Sequence variants of a minibinder against release factor glutamine methyltransferase

The target is release factor glutamine methyltransferase: MSHTTVTAHLREAGCVFAEDEARILLEAAQETASSDFADRHAVLGRLLARRVAGEPLEQIVGWVDFAGQRIAVAPGVFVPRQRTTLLAQQSILAVQTAGESARFLEAFCGVGAVATTVSRAFHGTQIHLGDHDETALGAARANVGAQATPHLLDCLVGLPQALTGSFDVISAVPPYVPDSAAQYLPHEAAEYEPATALFGGADGLDLVRRLITESRDWLAPGGVLLIELGSQQQQAATDFAEALGFIGRRTLGEDEQTVVLELRLRD

The starting binder is: MKFHSIRYPVKTLEELKEALRLFAILVVESRPDYKGDISVSEITVDEDDDLKGTVTYTDKDGKEKTYKIGLIQDNLYIKE

Computed backbone of the complex, before any changes:
């Protein structure tokens, strides 16, 4: 099948970015198949059928293009969102400020897209990964590399006591979708991603508040907590953090939808 | 037909609004009852910090149909 034919199938199925997705599927079929044209055509047909059935493109091809890099993605995992590149950028700046040998934790790491971006920018950074999902941690460690230290965590509960007060940078995308927004989730998210990676309670901030509270024990002096959340949620999260002794600063994405909240403990 | 676009390459608010408009048009034009007269509302930010709007069209019986459209965490949606 040609790019034009694949694009038409994707468009008919409701794909907005049909031209780009067709290119990605064609490349994936070529990378997966033998050099045999018939095998490549059969592989492409199977990948296209999965996409038309509603499976996320990134789970089909096994990767997401994130911050200029491929991050490996398996079926059934939360697919890193493009909006999270703002957190990756802010995390790089924070590590640069702290020193390139800083101790960095990605909490709620999923497949470790942010941690992978940091590790590839800075060779000396000590990368720690936290998630409650062992499958996600395995994927994240594979993406970052064998030098990453994975931790099976409930938020931050489970970190070794030896790491108390030692993190120069903690970055996270906690699940922050309000429970009431479930009715608006498309088939791709509802059927193919874990609900525990999406929802953060009634206002979406249950896990954000936990992270802010718990991080006080784990941040080094001068350390920073970076959290992605929605722009309408940022005031409530900031007020909560300031009541706990943080000073907050906010970065709004060019989409005007994404906020990275930067929190430092007041001394 | 199922909605399934998590991925979008857009970076700015105006690019995101345009992607949502294009999505609404594509979904409506693919409907069996579609006749014409597509109109997409202004796209606004709702109380959950998500883009929202509506799309209307004329069906084959000459009746106006209206659907909600929006974005939640990079997921485009259309809903009756």
């Amino acid at each position: 099948m040609s790019h034009t034919t694949v694009t038409a199938h994707l468009r008919e199925a409701g794909c907005v970015f049909a031209e780009d997705e067709a290119r990605i599927l064609l490349e994936a079929a070529q990378e997966t198949a033998s050099s045999d044209f018939a095998d490549r055509h059969a592989v492409l047909g199977r990948l296209l059928a999965r996409r038309v059935a509603g499976e996320p493109l990134e789970q089909i091809v096994g990767w997401v293009d994130f911050a200029g890099q491929r991050i490996a993605v398996a079926p059934g995992v939360f697919v890193p969102r493009q909006r999270t590149t703002l957190l990756a950028q802010q995390s790089i700046l924070a590590v640069q400020t702290a020193g390139e040998s800083a101790r960095f934790l990605e909490a709620f790491c999923g497949v470790g897209a942010v941690a992978t971006t940091v590790s590839r920018a800075f060779h000396g950074t000590q990368i720690h990964l936290g998630d409650h999902d062992e499958t996600a941690l395995g994927a994240a460690r594979a993406n970052v590399g064998a030098q990453a230290t994975p931790h099976l965590l409930d938020c931050l509960v489970g970190l070794p006591q030896a790491l108390t007060g030692s993190f120069d940078v903690i970055s996270a995308v906690p699940p922050y979708v309000p429970d009431s927004a479930a009715q608006y989730l498309p088939h791709e998210a509802a059927e193919y991603e874990p609900a525990t990676a999406l929802f953060g309670g009634a206002d979406g901030l249950d896990l954000v508040r936990r992270l802010i509270t718990e991080s006080r024990d784990w941040l080094a002096p001068g350390g920073v907590l970076l959290i992605e959340l929605g722009s309408q949620q940022q005031q409530a999260a900031t007020d909560f953090a300031e009541a706990l002794g943080f000073i907050g600063r906010r970065t709004l994405g060019e989409d005007e939808q994404t906020v990275v909240l930067e929190l430092r403990l007041r001394d | 037909m199922k909605f399934h676009s998590i991925r979008y390459p857009v970076k700015t608010l105006e690019e995101l609004k345009e992607a949502l408009r294009l999505f609404a048009i594509l979904v409506v034009e693919s409907r069996p009852d579609y006749k014409g007269d597509i109109s997409v509302s202004e796209i606004t930010v709702d109380e959950d910090d998500d883009l929202k709007g509506t799309v209307t069209y004329t069906d084959k019986d000459g009746k106006e149909k209206t659907y909600k459209i929006g974005l939640i965490q990079d997921n485009l949606y259309i809903k009756e």

All structures and effects described here are computed predictions, evaluated at the binding interface rather than measured.

The first mutant is F3V/K11Y. Binder Phe3 only grazes target Pro186 and Glu188, while Lys11 shares a backbone hydrogen bond with target Asp255. The mutant is predicted to bind about as well as the starting design, which remains the parent sequence, the one that receives further mutations. Val3 makes no lasting contact, and Tyr11 keeps the bond, presumably because it involves neither side chain.

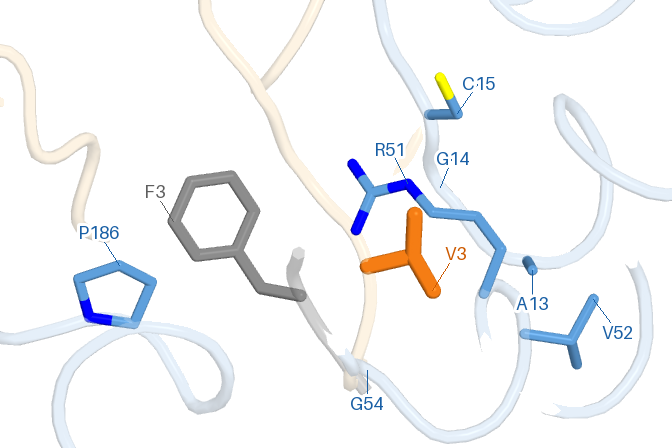
F3V near target Gly14, Arg51 and Pro186, with the old side chain in gray, the new one in orange and target residues in blue. These views use one predicted model apiece and draw its polar contacts as dashes; the text goes by what most predictions agree on, which may be fewer bonds.

I6V shortens a binder loop residue that has no consistent partner on the target. Predicted binding is essentially unchanged, and Ile6 stays. Val6 rests against target Val16 and Phe17, but this nonpolar contact apparently adds little.

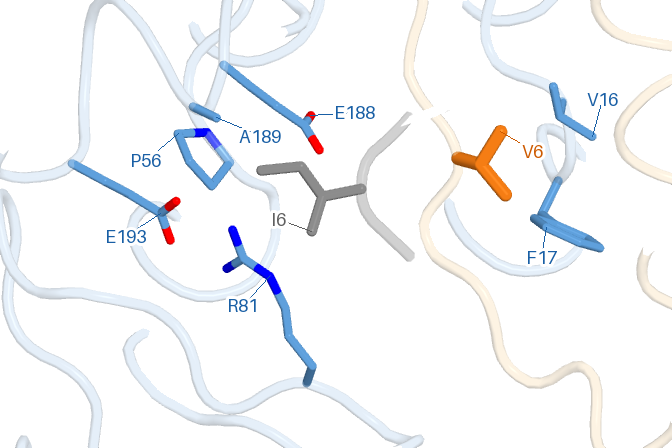
I6V with target Val16, Phe17 and Pro56.

In L13Y/Q73H, binder Leu13, in the helix, has a backbone hydrogen bond to target Glu254 and lies against Asp255 and Glu256. Binder Gln73, in a loop, touches target Tyr176 and Val177. This mutant is expected to be a weaker binder and is set aside. It cannot be placed reliably on the target, so contacts do not show which mutation is responsible.

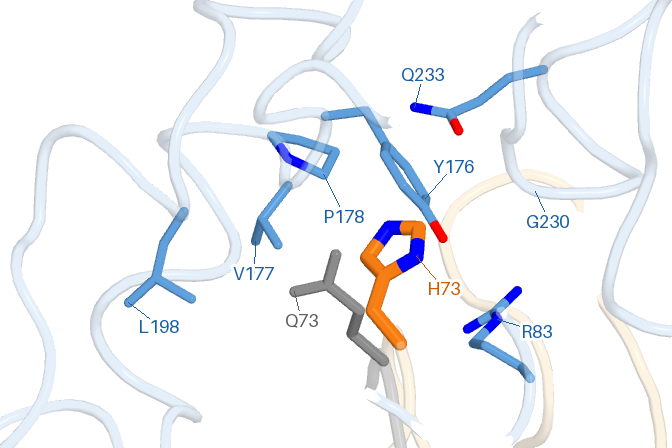
Q73H with target Arg83, Tyr176 and Val177.

T12H/D46S/I72H changes binder Thr12, which skims target Glu254 and Asp255, Asp46, which has no regular contact, and Ile72, which leans on target Tyr184. The combination is predicted to destabilize the complex and is dropped. Its binding geometry is uncertain. Placing polar histidine at the hydrophobic contact of position 72 may be costly, but the three effects cannot be separated.

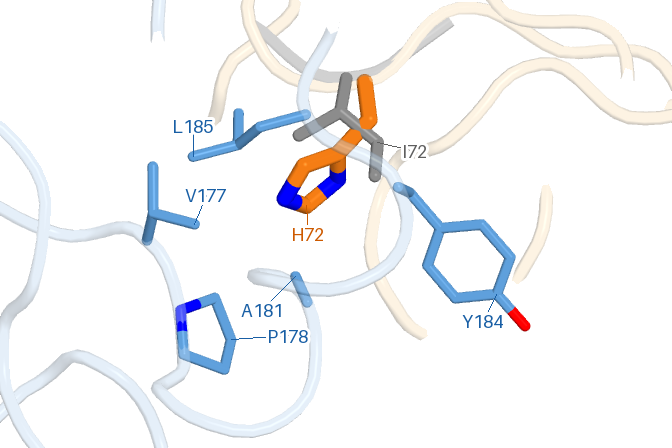
I72H laid onto the parent's pose, with target Ala181, Tyr184 and Leu185.

P9W/A19V enlarges binder Pro9, a loop residue without a steady partner, and Ala19, a helix residue at the edge of target Val16 and Phe17. No real change in binding is predicted, so the parent sequence stands. Both new side chains reach target Phe17 and the binder shifts position, which may offset any benefit of covering that ring.

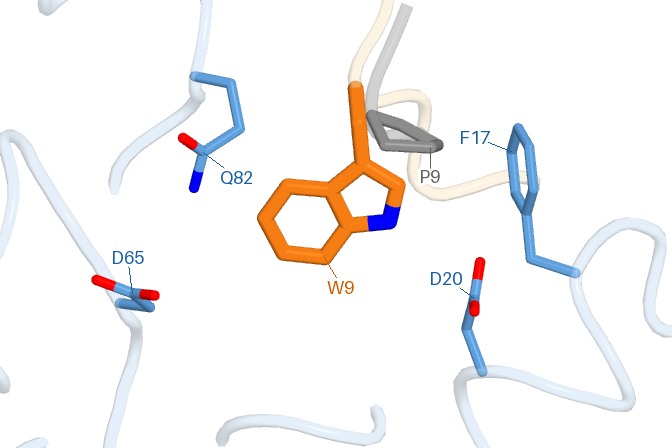
P9W with target Phe17, Asp20 and Gln82.

L76V trims a residue of the binder's fifth strand that only brushes target Val16 and Pro186. The mutant is expected to be an equally strong binder and is not retained. Val76 is just as peripheral, near target Tyr184 and Pro186, which probably explains the tolerance.

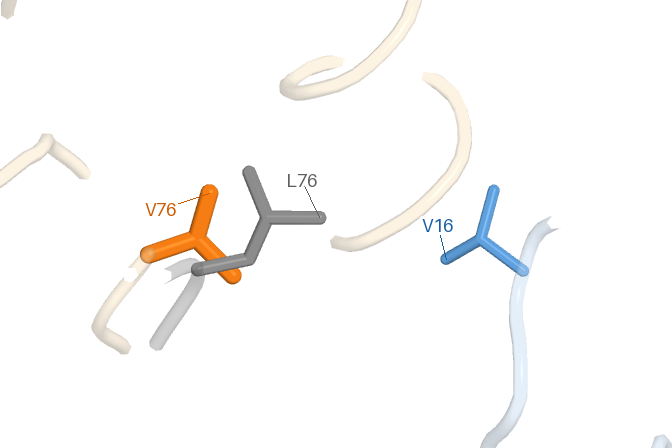
L76V with target Val16.

T12R/L13Y alters neighboring binder residues at the target's acidic loop, Glu254 to Glu256, where Thr12 makes slight contact and Leu13 both packs and hydrogen bonds. It is predicted to bind worse than the parent sequence, which is kept. No dependable arrangement of the complex emerges. Both mutants containing L13Y behave this way, suggesting that tyrosine fits poorly here, although neither tests it alone.

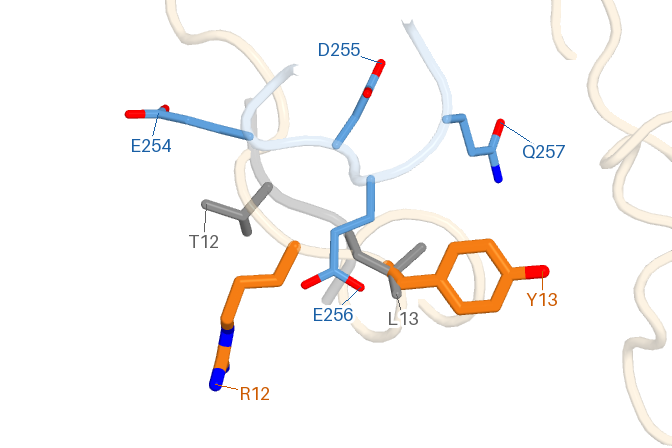
T12R and L13Y with target Glu254, Asp255, Glu256 and Gln257.

In L16K/D46N, binder Leu16 sits on the helix just within reach of target Asp255 and Gln257, and binder Asp46 has no persistent contact. The pair is predicted to stabilize the complex, and this mutant becomes the parent sequence. Lys16 forms a salt bridge with target Asp255, whereas Asn46 merely grazes target Gln232. The new charge pair is the likelier cause, even though it brings the lysine close to the target's positive Arg83.

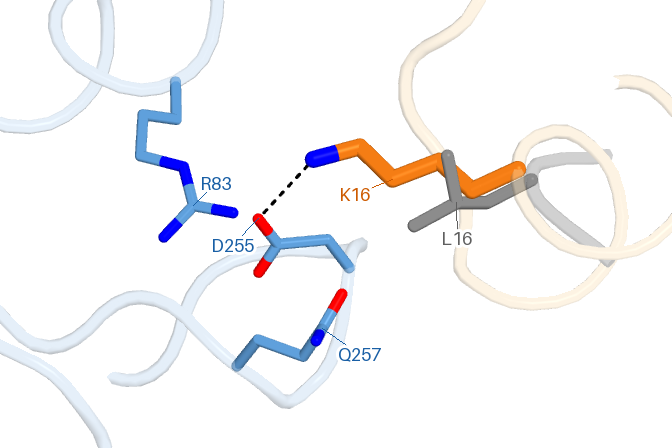
L16K with target Arg83, Asp255 and Gln257.

K2T/H4M falls in the binder's first strand. Lys2 touches target Val52, while His4 lies against target Gly14, Cys15 and Arg51 and hydrogen bonds to Ala13, Arg51 and Glu188. Predicted binding stays level, and neither mutation is kept. Thr2 bonds to the backbone of target Val52, and Met4 covers much the same patch as histidine without its hydrogen bonds, so gains and losses may cancel.

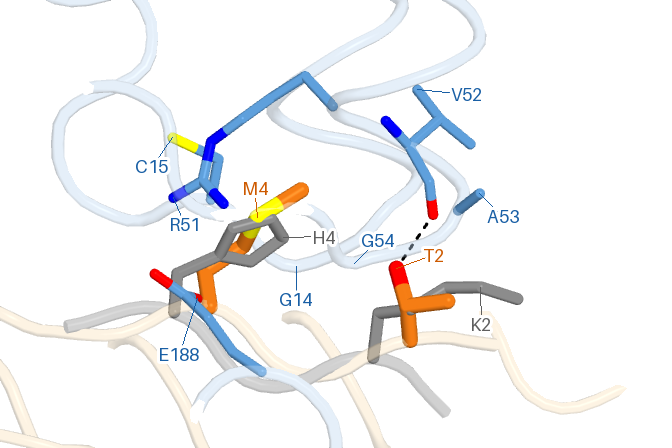
K2T and H4M with target Gly14, Cys15, Arg51 and Val52.

H4T/K11N replaces the same histidine together with binder Lys11, the backbone partner of target Asp255. The complex is expected to be about as stable as before, leaving the parent sequence in place. Thr4 hydrogen bonds to target Glu188, perhaps compensating for the lost packing. Asn11 preserves the backbone bond, as tyrosine does.

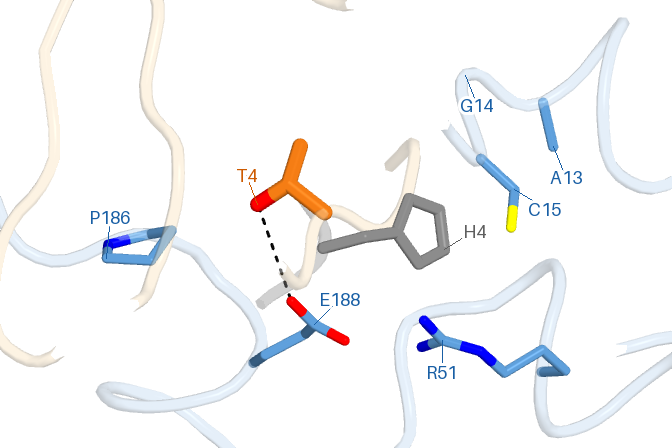
H4T with target Gly14, Arg51 and Glu188.

D50I replaces an aspartate in the binder's third strand that has only glancing contact with target Gln257. This mutant is predicted to bind far better and takes over as the parent sequence. Ile50 settles against target Ala181 and Tyr184. A methyl group and an aromatic ring suit a branched hydrocarbon, whereas a carboxylate is costly to remove from water, which likely explains the gain. Changes elsewhere may contribute, as binder Phe3 now reaches target Gly54 and Ala189.

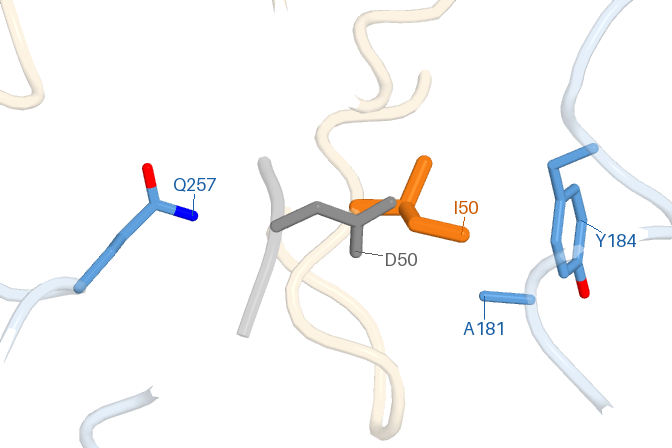
D50I with target Ala181, Tyr184 and Gln257.

M1L/F23P changes binder Met1, which touches target Pro186, and Phe23, a helix residue lying over target Gly14. A weaker binder is expected, and the mutant is discarded. Leu1 has no stable contact, Pro23 meets target Val16, and the binder moves, losing several contacts of its Phe3. Proline lacks the amide hydrogen that a helix uses and may distort this one, though M1L could also matter.

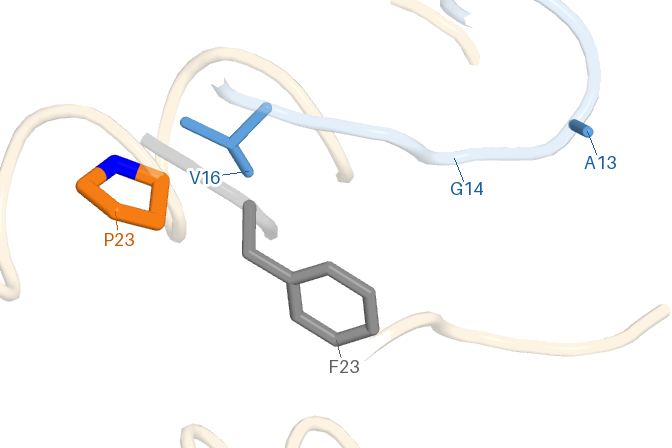
F23P with target Ala13, Gly14 and Val16.

In L22E/D49G/Y77F, binder Leu22 rests on target Val16, Asp49 hydrogen bonds to target Gln232 and Gln257, and Tyr77 touches target Pro186. Together the mutations are predicted to destabilize the complex greatly, and none is carried forward. Glu22 puts a charge against the target's nonpolar Val16, Gly49 keeps only the backbone bond to target Gln257, and Phe77 moves to target Tyr184. The first two changes look unfavorable, but their shares are unknown.

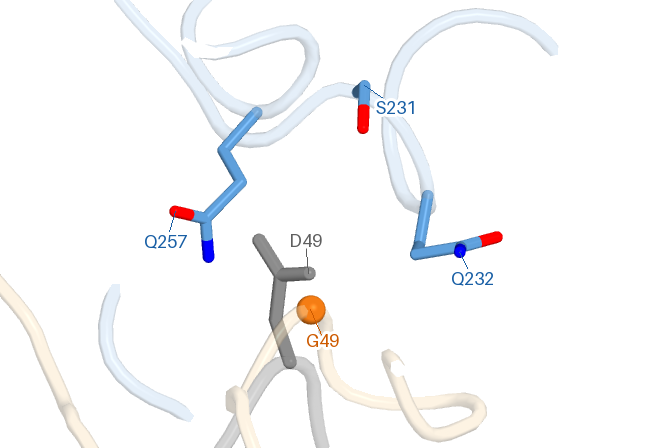
D49G with target Ser231, Gln232 and Gln257.

E47F/L51F places aromatic rings at binder Glu47 and Leu51, which lightly touch target Gln232 and Gln257, respectively. The mutant is predicted to bind much worse, so the parent sequence holds. Phe47 remains marginal and Phe51 presses on target Gln257, while binder Phe3 loses target Gly54, Ala189 and Tyr192. The local contacts do not explain so large a drop, which may reflect the more distant losses.

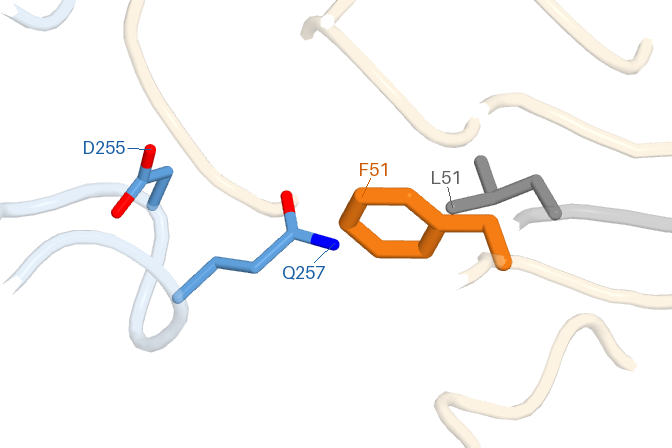
L51F with target Asp255 and Gln257.

V27L/E47L involves binder Val27, on the helix at the fringe of target Ala13 and Gly14, and Glu47, again at the fringe of target Gln232. This is expected to be a much weaker binder and is rejected. Leu27 gains contact with target Gly14, Leu47 stays peripheral, and binder Phe3 again loses partners. Both hydrophobic replacements of Glu47 accompany large losses, hinting that this loop prefers a polar residue, but neither occurs alone.

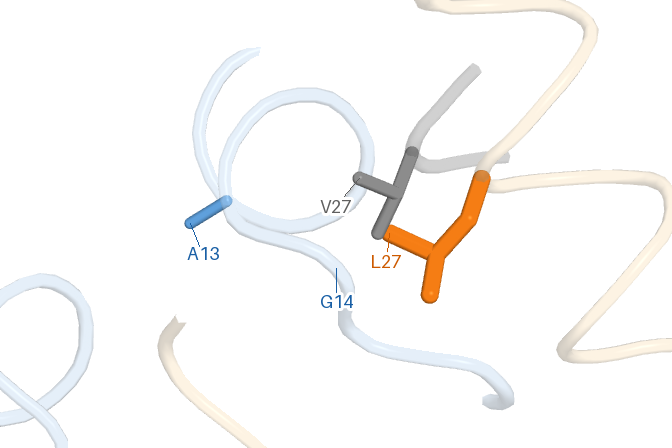
V27L with target Ala13 and Gly14.

K16A removes the binder side chain that forms a salt bridge with target Asp255 and a hydrogen bond with Gln257. The mutation is predicted to destabilize the complex severely, and Lys16 is retained. Ala16 holds no steady contact, and the binder shifts. As a single mutation, it shows that the lysine matters in this parent sequence, probably through both its reach and its charge.

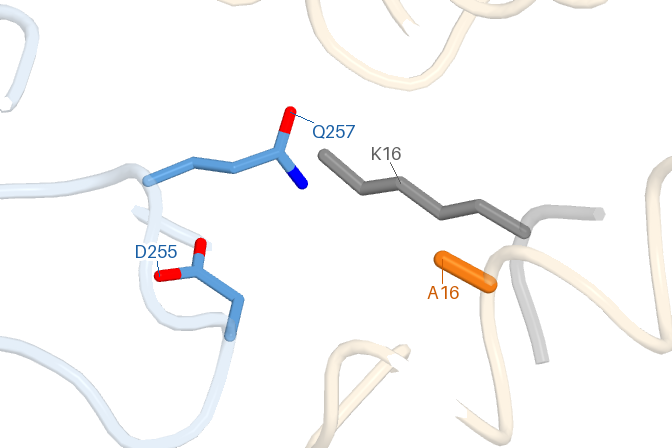
K16A with target Asp255 and Gln257.

R7N/K11L/S30H changes binder Arg7, which lies against target Glu21, Leu57 and Trp63, Lys11, which contacts target Glu254 and the Asp255 backbone, and Ser30, which touches target Glu12. The mutant is expected to be a stronger binder, and all three mutations are kept. Asn7 hydrogen bonds to target Glu58 and the backbones of Pro80 and Gln82, Leu11 packs against target Phe17, and His30 stays on target Glu12. An amide that both donates and accepts hydrogen bonds and a new hydrophobic contact are plausible gains, but no one mutation can be credited.

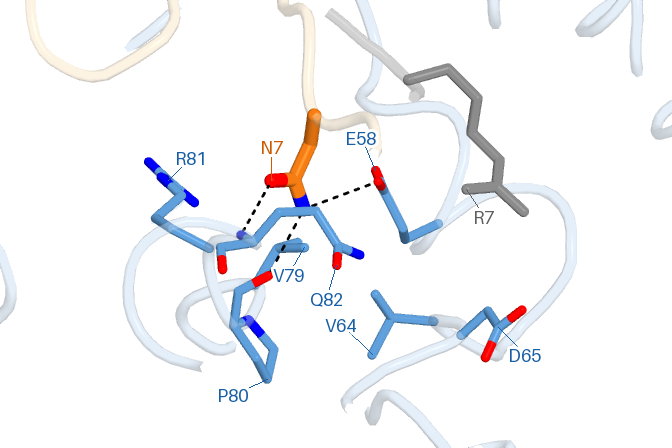
R7N with target Glu58, Pro80, Arg81 and Gln82.

The best design overall, R7N/K11L/L16K/S30H/D46N/D50I, is predicted to bind far better than the starting design, and its modelled interface is confident. Its sequence is: MKFHSINYPVLTLEEKKEALRLFAILVVEHRPDYKGDISVSEITVNEDDILKGTVTYTDKDGKEKTYKIGLIQDNLYIKE

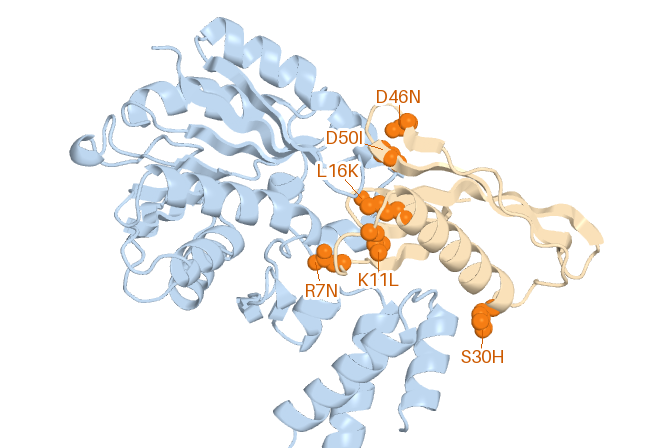
The final complex, with the target in pale blue, the binder in pale orange and side chains that differ from the start as orange spheres.

The predictions most clearly favor two binder features, each supported by a single mutation. One is a hydrophobic side chain such as isoleucine at position 50, against target Ala181 and Tyr184, a patch also covered by binder Ile72. The other is a long, positive side chain such as lysine at position 16, paired with target Asp255.

With less direct support, they favor an aromatic residue at binder position 3 against target Pro186, Ala189 and Tyr192, and nonpolar residues at 11 and 22 against target Phe17 and Val16. They also favor hydrogen-bonding side chains at 7 and 49, facing target Glu58 and Gln232. Binder Asp74, never varied, pairs with target Arg81 and Arg83, while position 4 tolerates several side chains.

The predictions disfavor cutting binder Lys16 back to alanine. From combined mutations only, they also caution against tyrosine at 13, proline at 23, a charge at 22, glycine at 49, histidine at 72 or 73 and hydrophobic residues at 47. New contacts alone are not enough, since several mutants gain them locally yet lose others at Phe3 and are predicted to bind worse.